# Mutating a nanobody against a DUF1330 protein

The starting design is a 124-residue nanobody (VHH) that has no well-defined position on its target, a DUF1330 domain-containing protein from Xanthomonadaceae. All structures here are computed, and every effect on binding is a model's judgement of the interface rather than a measurement.

Target: MSAYLIGNVEIHDEHTIDEYRRRALPLVEKFGGKAIVIDATPVYFEGNWIPRNMILLEFPSLSAIRSLLSSPEYAPLAAMRQSSAHTDLVAFGAD

Starting design: QVQLQESGGGLVQAGGSLRLSCAASEHTSRIVALGWFRQAPGKEREFVAAISAYGDNTYYADSVKGRFTISRDNAKRTQYLQMSSLKPEDTAVYYCAAARLRLPLESAGSWDYWGQGTQVTVSS

Structure prediction before any mutation:
Amino acid sequence: MSAYLIGNVEIHDEHTIDEYRRRALPLVEKFGGKAIVIDATPVYFEGNWIPRNMILLEFPSLSAIRSLLSSPEYAPLAAMRQSSAHTDLVAFGAD
Amino acid sequence: QVQLQESGGGLVQAGGSLRLSCAASEHTSRIVALGWFRQAPGKEREFVAAISAYGDNTYYADSVKGRFTISRDNAKRTQYLQMSSLKPEDTAVYYCAAARLRLPLESAGSWDYWGQGTQVTVSS
Repeated sequence: MSAYLIGNVEIHDEHTIDEYRRRALPLVEKFGGKAIVIDATPVYFEGNWIPRNMILLEFPSLSAIRSLLSSPEYAPLAAMRQSSAHTDLVAFGAD
Repeated sequence: QVQLQESGGGLVQAGGSLRLSCAASEHTSRIVALGWFRQAPGKEREFVAAISAYGDNTYYADSVKGRFTISRDNAKRTQYLQMSSLKPEDTAVYYCAAARLRLPLESAGSWDYWGQGTQVTVSS
């Protein structure tokens, strides 16, 4: 079984987010991740949650996600993302 | 909208090589997979190869594994299919493609953007 990292990204600095993606997606792959979809505009069916731009990444485990997010290589990229967008990140799946 | 344009097709003798190129418009940031399909007359479009839009992972149909190599140059917004050891059964129109959602790779219905196709003819 796999684990999934799901993100909602509300972008206010498009240029910086593009640079973030260019640098972050190869790193995702180094940690065993795969981008299933990036920058997806959701279709709303019901409820009050209104995500903006959505990301779905697949990893071999939750541990792989934790390793990426806590890695020294990712820390400056996290700062870049956080300065350019509001993000909500959650994950589920196998350990 | 992503627009894709193939080039590099043509006539080649069996055992020969060709390199196909596929250039994309400026709107490629949402793409997660790049790939190639081919279609011989009277047959269904079949998967040939795919590559991650941002990393190095590659995938090949069994019929081309070891003979074809897919690659990309994101700075040029171009993907390539290097074809070697060509056989007459490789004769087909080759289409480049791009997907915003990568599953399943072998299904043509999973791909969002398509080129117009380039003919590859392998003579015996």

Residues are numbered sequentially along each chain, not by an antibody scheme. Each step mutates the binder and is compared with the reference, the best design up to that point.

## 1. S52G and Y54K

In the S52G/Y54K mutant, predicted target binding is diminished. Within CDR2, glycine removes a hydroxyl and frees the backbone, while lysine replaces an aromatic ring with a flexible, charged chain. Neither design has a reliable pose, so contacts cannot explain the difference.

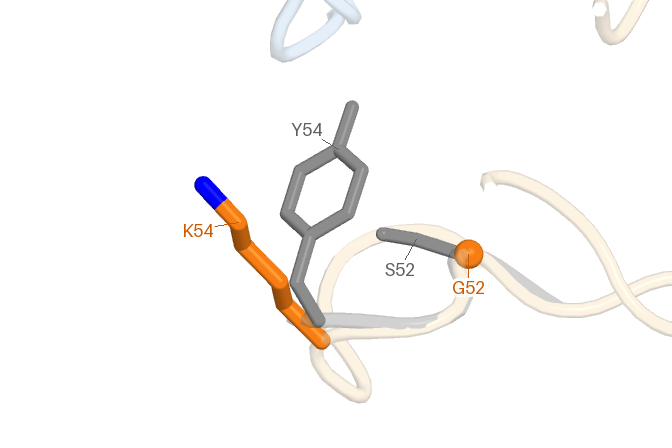
Y54K and S52G, with the old binder laid onto the new pose, old side chains gray and new ones orange; target residues, blue in close-ups, are too distant to appear. These views use one predicted model apiece and draw its polar contacts as dashes; the text goes by what most predictions agree on, which may be fewer bonds.

## 2. Y54N, R100A and L101A

Y54N with R100A and L101A is a predicted loss for binding. All three shorten side chains, one in CDR2 and two in CDR3. This leaves less surface to bury, although the binder's placement is too uncertain to identify any lost contact.

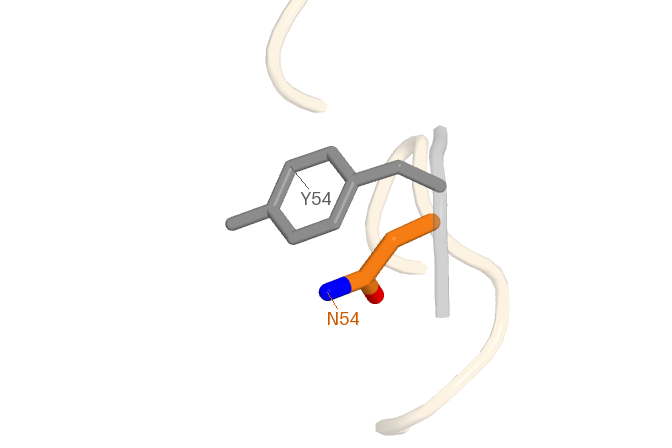
Y54N, with the old binder laid onto the new pose and no target residue near enough to draw.

## 3. G55S and R102W

As a result of G55S and R102W, predicted affinity toward the target is lost. Serine restricts the CDR2 backbone more than glycine does, and tryptophan replaces a CDR3 charge with a broad ring. The binder still finds no settled position.

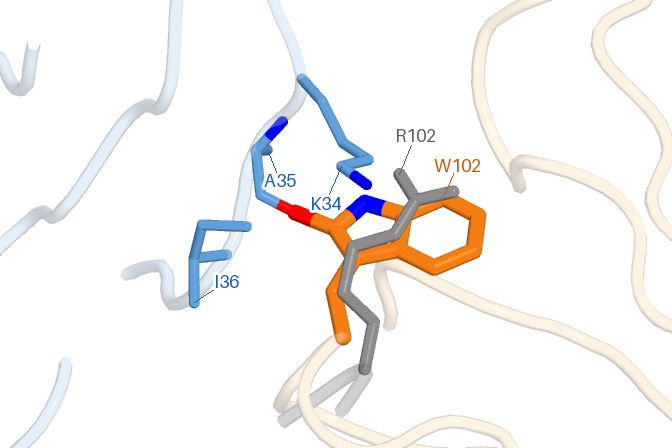
R102W with target residues K34, A35 and I36.

## 4. G55L, D56F and R100E

With G55L, D56F and R100E, the binder is expected to bind less tightly. CDR2 gains two hydrophobic side chains, and a CDR3 charge turns from positive to negative. Hydrophobic groups help most when they meet a matching surface, and no dependable pairing emerges.

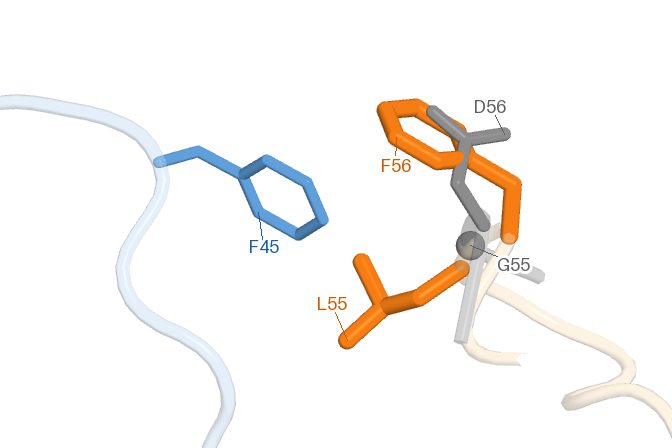
G55L and D56F near target F45, with the old binder laid onto the new pose.

## 5. N57S, R102F and G109S

Carrying N57S, R102F and G109S, the design is predicted to be a weaker binder than the reference. A CDR2 amide becomes a hydroxyl, while CDR3 trades an arginine for an aromatic ring and loses a glycine. The pose remains unresolved.

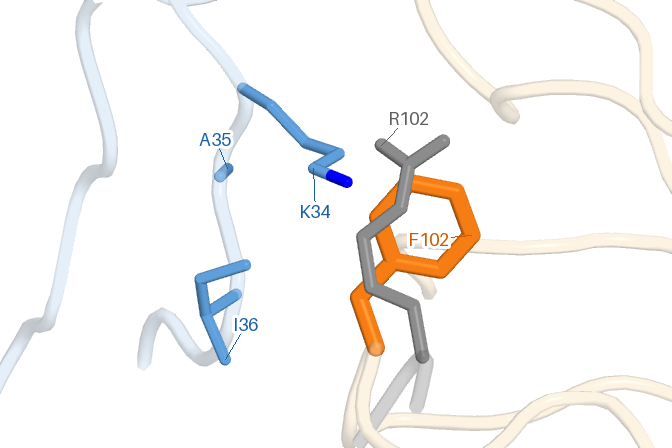
R102F beside target residues K34, A35 and I36.

## 6. I31G and R100F

For I31G and R100F, the model expects binding to fall. Removing a branched side chain may loosen CDR1, and phenylalanine lacks the charge and hydrogen-bond donors of the CDR3 arginine. Without a trustworthy complex, neither change can be tied to the result.

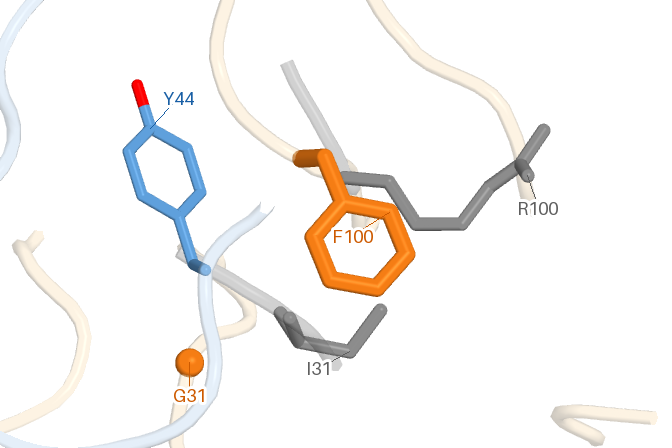
R100F and I31G near target Y44, with the old binder laid onto the new pose.

## 7. R102W and E106F

The R102W/E106F mutant shows diminished binding in the prediction. Two charged CDR3 residues become aromatic, making the loop considerably more hydrophobic. That added surface is not enough to locate the binder on the target.

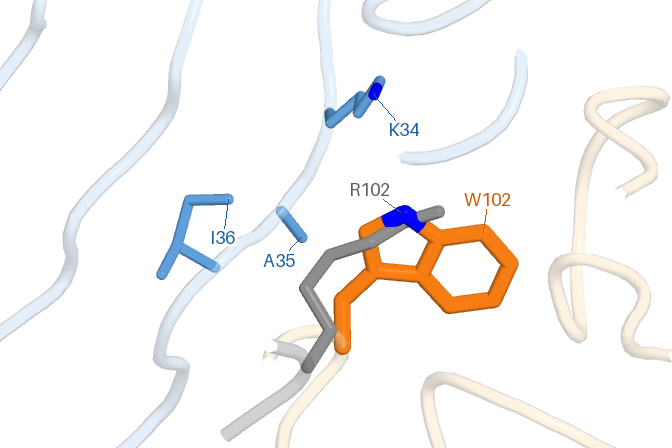
R102W alongside K34, A35 and I36 of the target.

## 8. G55Y and R102W

Pairing G55Y with R102W is a computed loss for binding. CDR2 and CDR3 each acquire a large ring, and the placement stays uncertain. R102W has now appeared in three unfavorable combinations, but never alone, so its own effect is unknown.

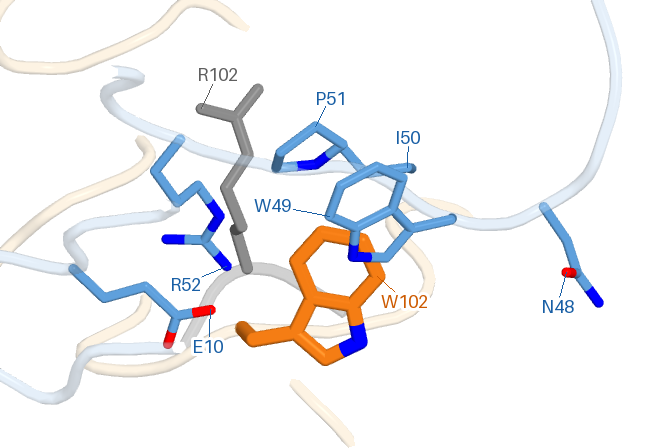
R102W with target residues E10 and N48 to R52, the old binder laid onto the new pose.

## 9. Y54R and L103T

Following Y54R and L103T, the binder loses predicted affinity. Arginine puts a positive charge in place of the CDR2 ring, and threonine makes a CDR3 position smaller and more polar. There are no reliable contacts to compare.

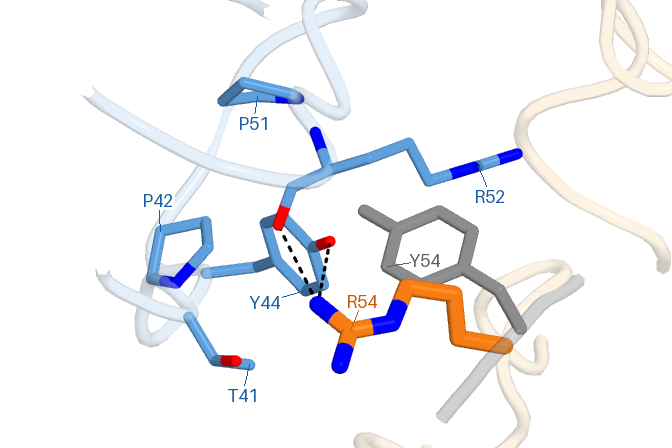
Y54R near target T41, P42, Y44, P51 and R52, with the old binder laid onto the new pose.

## 10. Y54M and G55Y

With Y54M and G55Y, looser binding is expected. The pair effectively shifts the CDR2 tyrosine along by one residue, displacing glycine and leaving a flexible methionine behind. The rearranged loop gives no convincing pose.

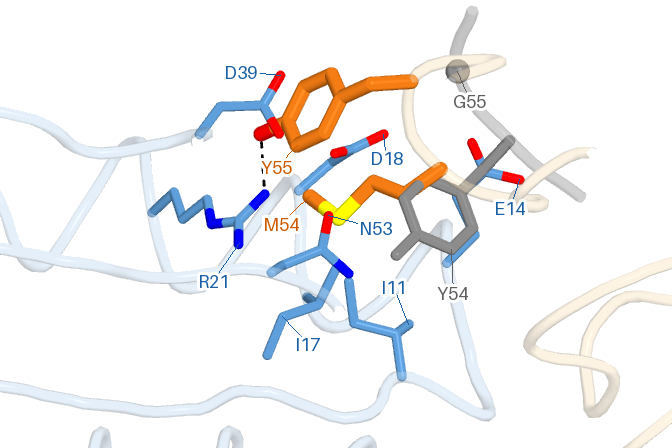
Y54M and G55Y near target residues including I17, D18, R21 and D39, with the old binder laid onto the new pose.

## 11. R30I and G55A

A design carrying R30I and G55A is probably weaker than the reference, according to the model. CDR1 exchanges a long, charged side chain for a branched hydrocarbon, and CDR2 gains a methyl group. How the binder sits remains unclear.

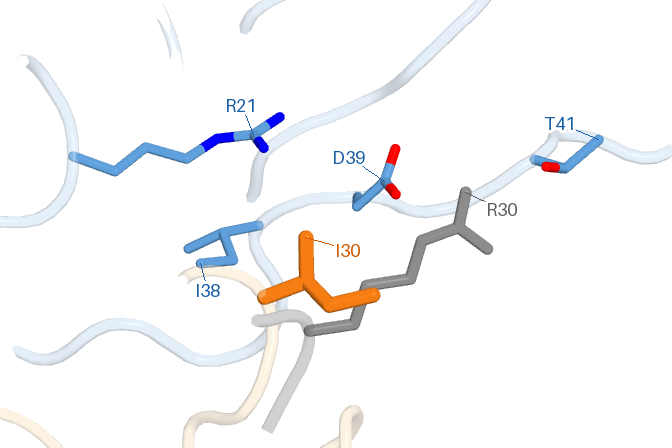
R30I with target residues R21, I38, D39 and T41.

## 12. R30S, G55R and R100K

For R30S, G55R and R100K, computed binding falls. A positive charge effectively moves from CDR1 to CDR2, while CDR3 keeps its charge on a lysine. This redistribution yields no firm pose from which to read a cause.

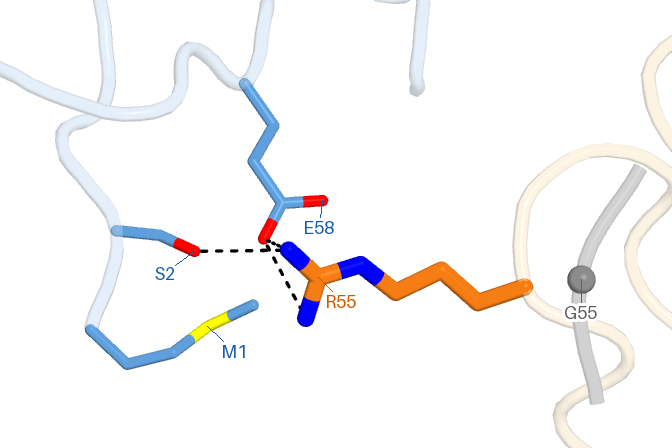
G55R near target M1, S2 and E58, with the old binder laid onto the new pose.

## 13. Y54W and G55A

In the Y54W/G55A mutant, modelled binding is diminished. These CDR2 changes are fairly conservative, enlarging the ring and replacing glycine with the next smallest residue. The binder remains poorly placed, and contacts offer no explanation.

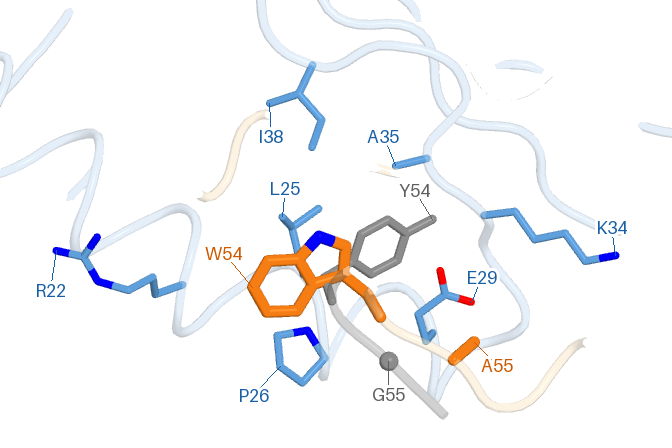
Y54W and G55A with target residues including L25, P26, E29 and K34.

## 14. S52T and Y54S

S52T with Y54S is a predicted loss for binding. Both CDR2 positions keep a hydroxyl, but the first gains a methyl and the second loses its ring. No pose is established, and the reference is still the starting design.

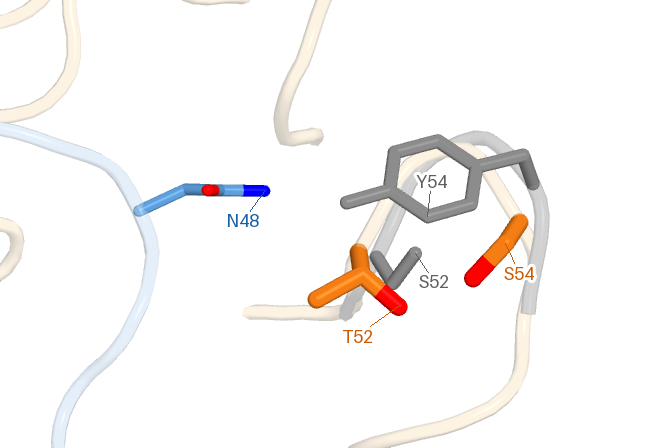
Y54S and S52T near target N48, with the old binder laid onto the new pose.

## 15. R30T and L101Y

As a result of R30T and L101Y, predicted affinity is gained, and this design becomes the reference. The previously unplaced binder now adopts a defined pose. In CDR1, T30 hydrogen-bonds to D39 in a target loop and rests against it. In CDR3, Y101 lies against V37 on a target strand.

Threonine offers a hydroxyl on a compact, branched side chain, which plausibly suits a close approach to aspartate, while the tyrosine ring can cover a hydrophobic valine. The mutations arrive together, so neither can take sole credit.

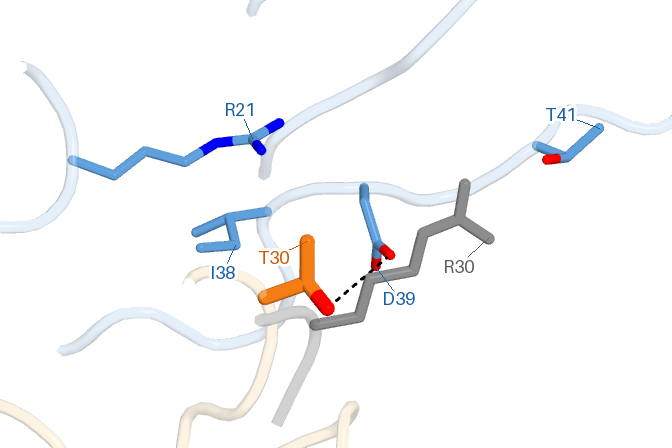
R30T with R21, I38, D39 and T41 of the target.

## 16. D56Q, R100H and R102W

With D56Q, R100H and R102W, the binder is expected to bind more tightly, and all three are carried forward. In CDR2, Q56 retains the backbone hydrogen bond that D56 made to target E29. Removing a negative charge near that glutamate may ease repulsion.

In CDR3, R100 formed a salt bridge with target D39 and a hydrogen bond to its backbone; H100 gives these up and only grazes target I36 and V37. Like the arginine before it, W102 lies against target K34 and I36 and pairs backbone to backbone with I36. Its ring may cover their nonpolar parts better, without placing a positive charge beside the lysine. Elsewhere, binder T30 gains contact with target I38, and binder V32 loses contact with target A35.

The combination thus prevails despite losing a salt bridge. R102W accompanied losses in steps 3, 7 and 8, which suggests that its value depends on the surrounding sequence or an established pose.

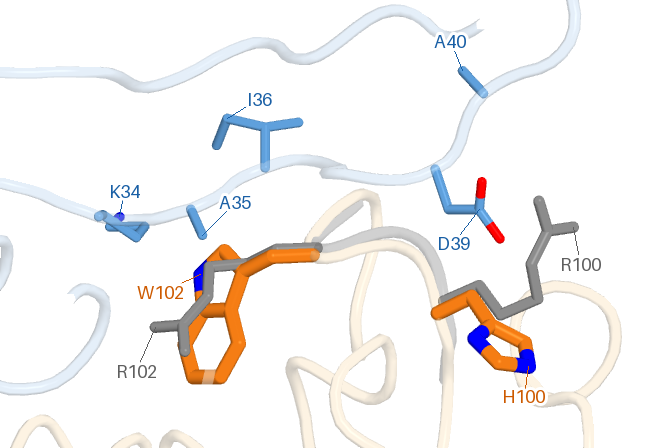
R102W and R100H with target residues K34, A35, I36, D39 and A40.

## 17. T30S and N57S

Carrying T30S and N57S, the design is likely, by prediction, to bind more weakly than the reference. In CDR1, T30 touches target I38 and D39, whereas S30 reaches only D39. In CDR2, N57 rests against target E29, whereas S57 hydrogen-bonds to it through both backbone and side chain.

The new hydrogen bonds do not rescue the pair. One reading is that threonine's methyl, and its contact with I38, matters more, although neither mutation is tested alone.

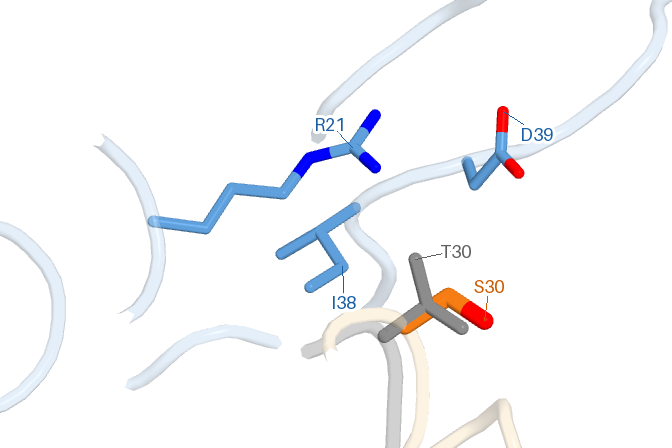
T30S beside target residues R21, I38 and D39.

## 18. S52Y and G55P

For S52Y and G55P, the model expects binding to fall sharply. In the reference, CDR2 residue S52 hydrogen-bonds to E29 on a target helix, and G55 brushes the same glutamate. The mutant no longer has a credible pose. Tyrosine may be too large for the space serine occupies, and proline may forbid a loop shape that glycine allows; either could dislodge CDR2.

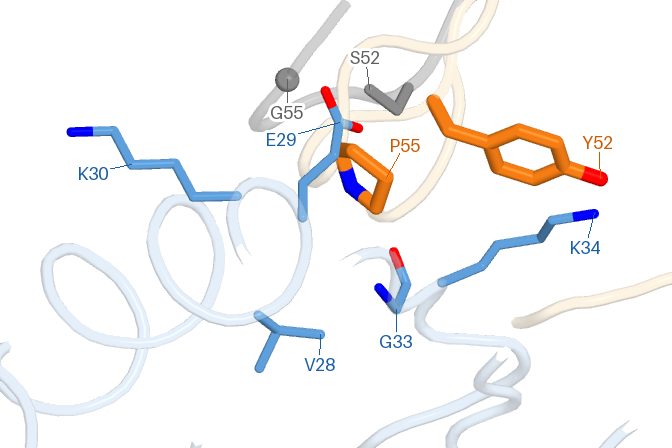
G55P and S52Y near target V28, E29, K30, G33 and K34, with the variant laid onto the earlier design's pose.

## 19. H27R and P104D

In the H27R/P104D mutant, predicted binding is enhanced, and it becomes the reference. Neither position 27 in CDR1 nor position 104 in CDR3 touches the target consistently, before or after mutation. Contacts therefore do not explain the gain, which might arise indirectly through loop shape or charge distribution.

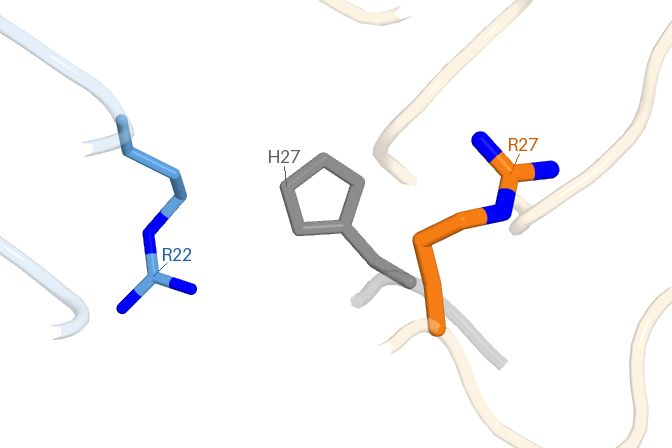
H27R with target residue R22.

## The resulting design and the target's preferences

The best design overall is that of step 19, combining H27R, R30T, D56Q, R100H, L101Y, R102W and P104D. Its predicted binding is far better than that of the starting design, although the modelled interface carries only moderate confidence.

Final design: QVQLQESGGGLVQAGGSLRLSCAASERTSTIVALGWFRQAPGKEREFVAAISAYGQNTYYADSVKGRFTISRDNAKRTQYLQMSSLKPEDTAVYYCAAAHYWLDLESAGSWDYWGQGTQVTVSS

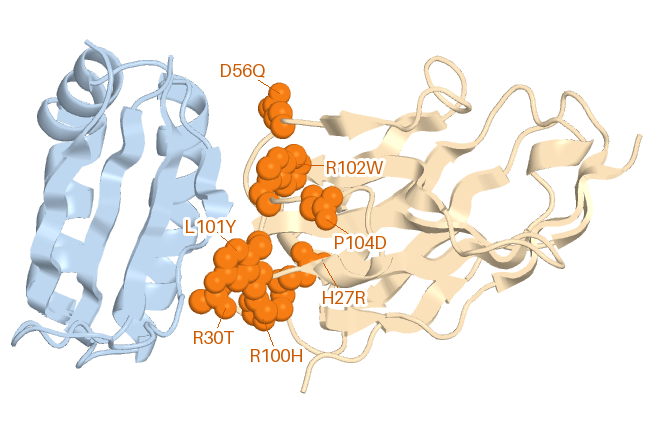
The whole final complex, with the target pale blue, the binder pale orange and side chains that differ from the start as orange spheres.

Along the target's strand and adjoining loop, the predictions favor aromatic and hydrophobic cover. Binder Y101 lies on target V37, W102 on K34 and I36, and L103 on I36, with W102 also hydrogen-bonding backbone to backbone with I36. From CDR1, V32 meets target I38, and T30 spans I38 and D39. The favored residue at position 30 is threonine, since designs with serine or isoleucine fared worse, though always alongside other mutations. A salt bridge from position 100 to target D39 appears dispensable.

On the helical side, the predictions favor uncharged polar residues. Binder S29 hydrogen-bonds to target D18 and R21, while target E29 engages the side chain of S52 and the backbones of Q56 and N57. Binder Y54 adds an aromatic face over target L25 and P26.

Every combination that replaces binder S52, Y54 or G55 fares worse, though mostly in designs without a defined pose. The predictions therefore favor keeping these CDR2 residues, and above all avoiding a bulky residue at 52 together with proline at 55.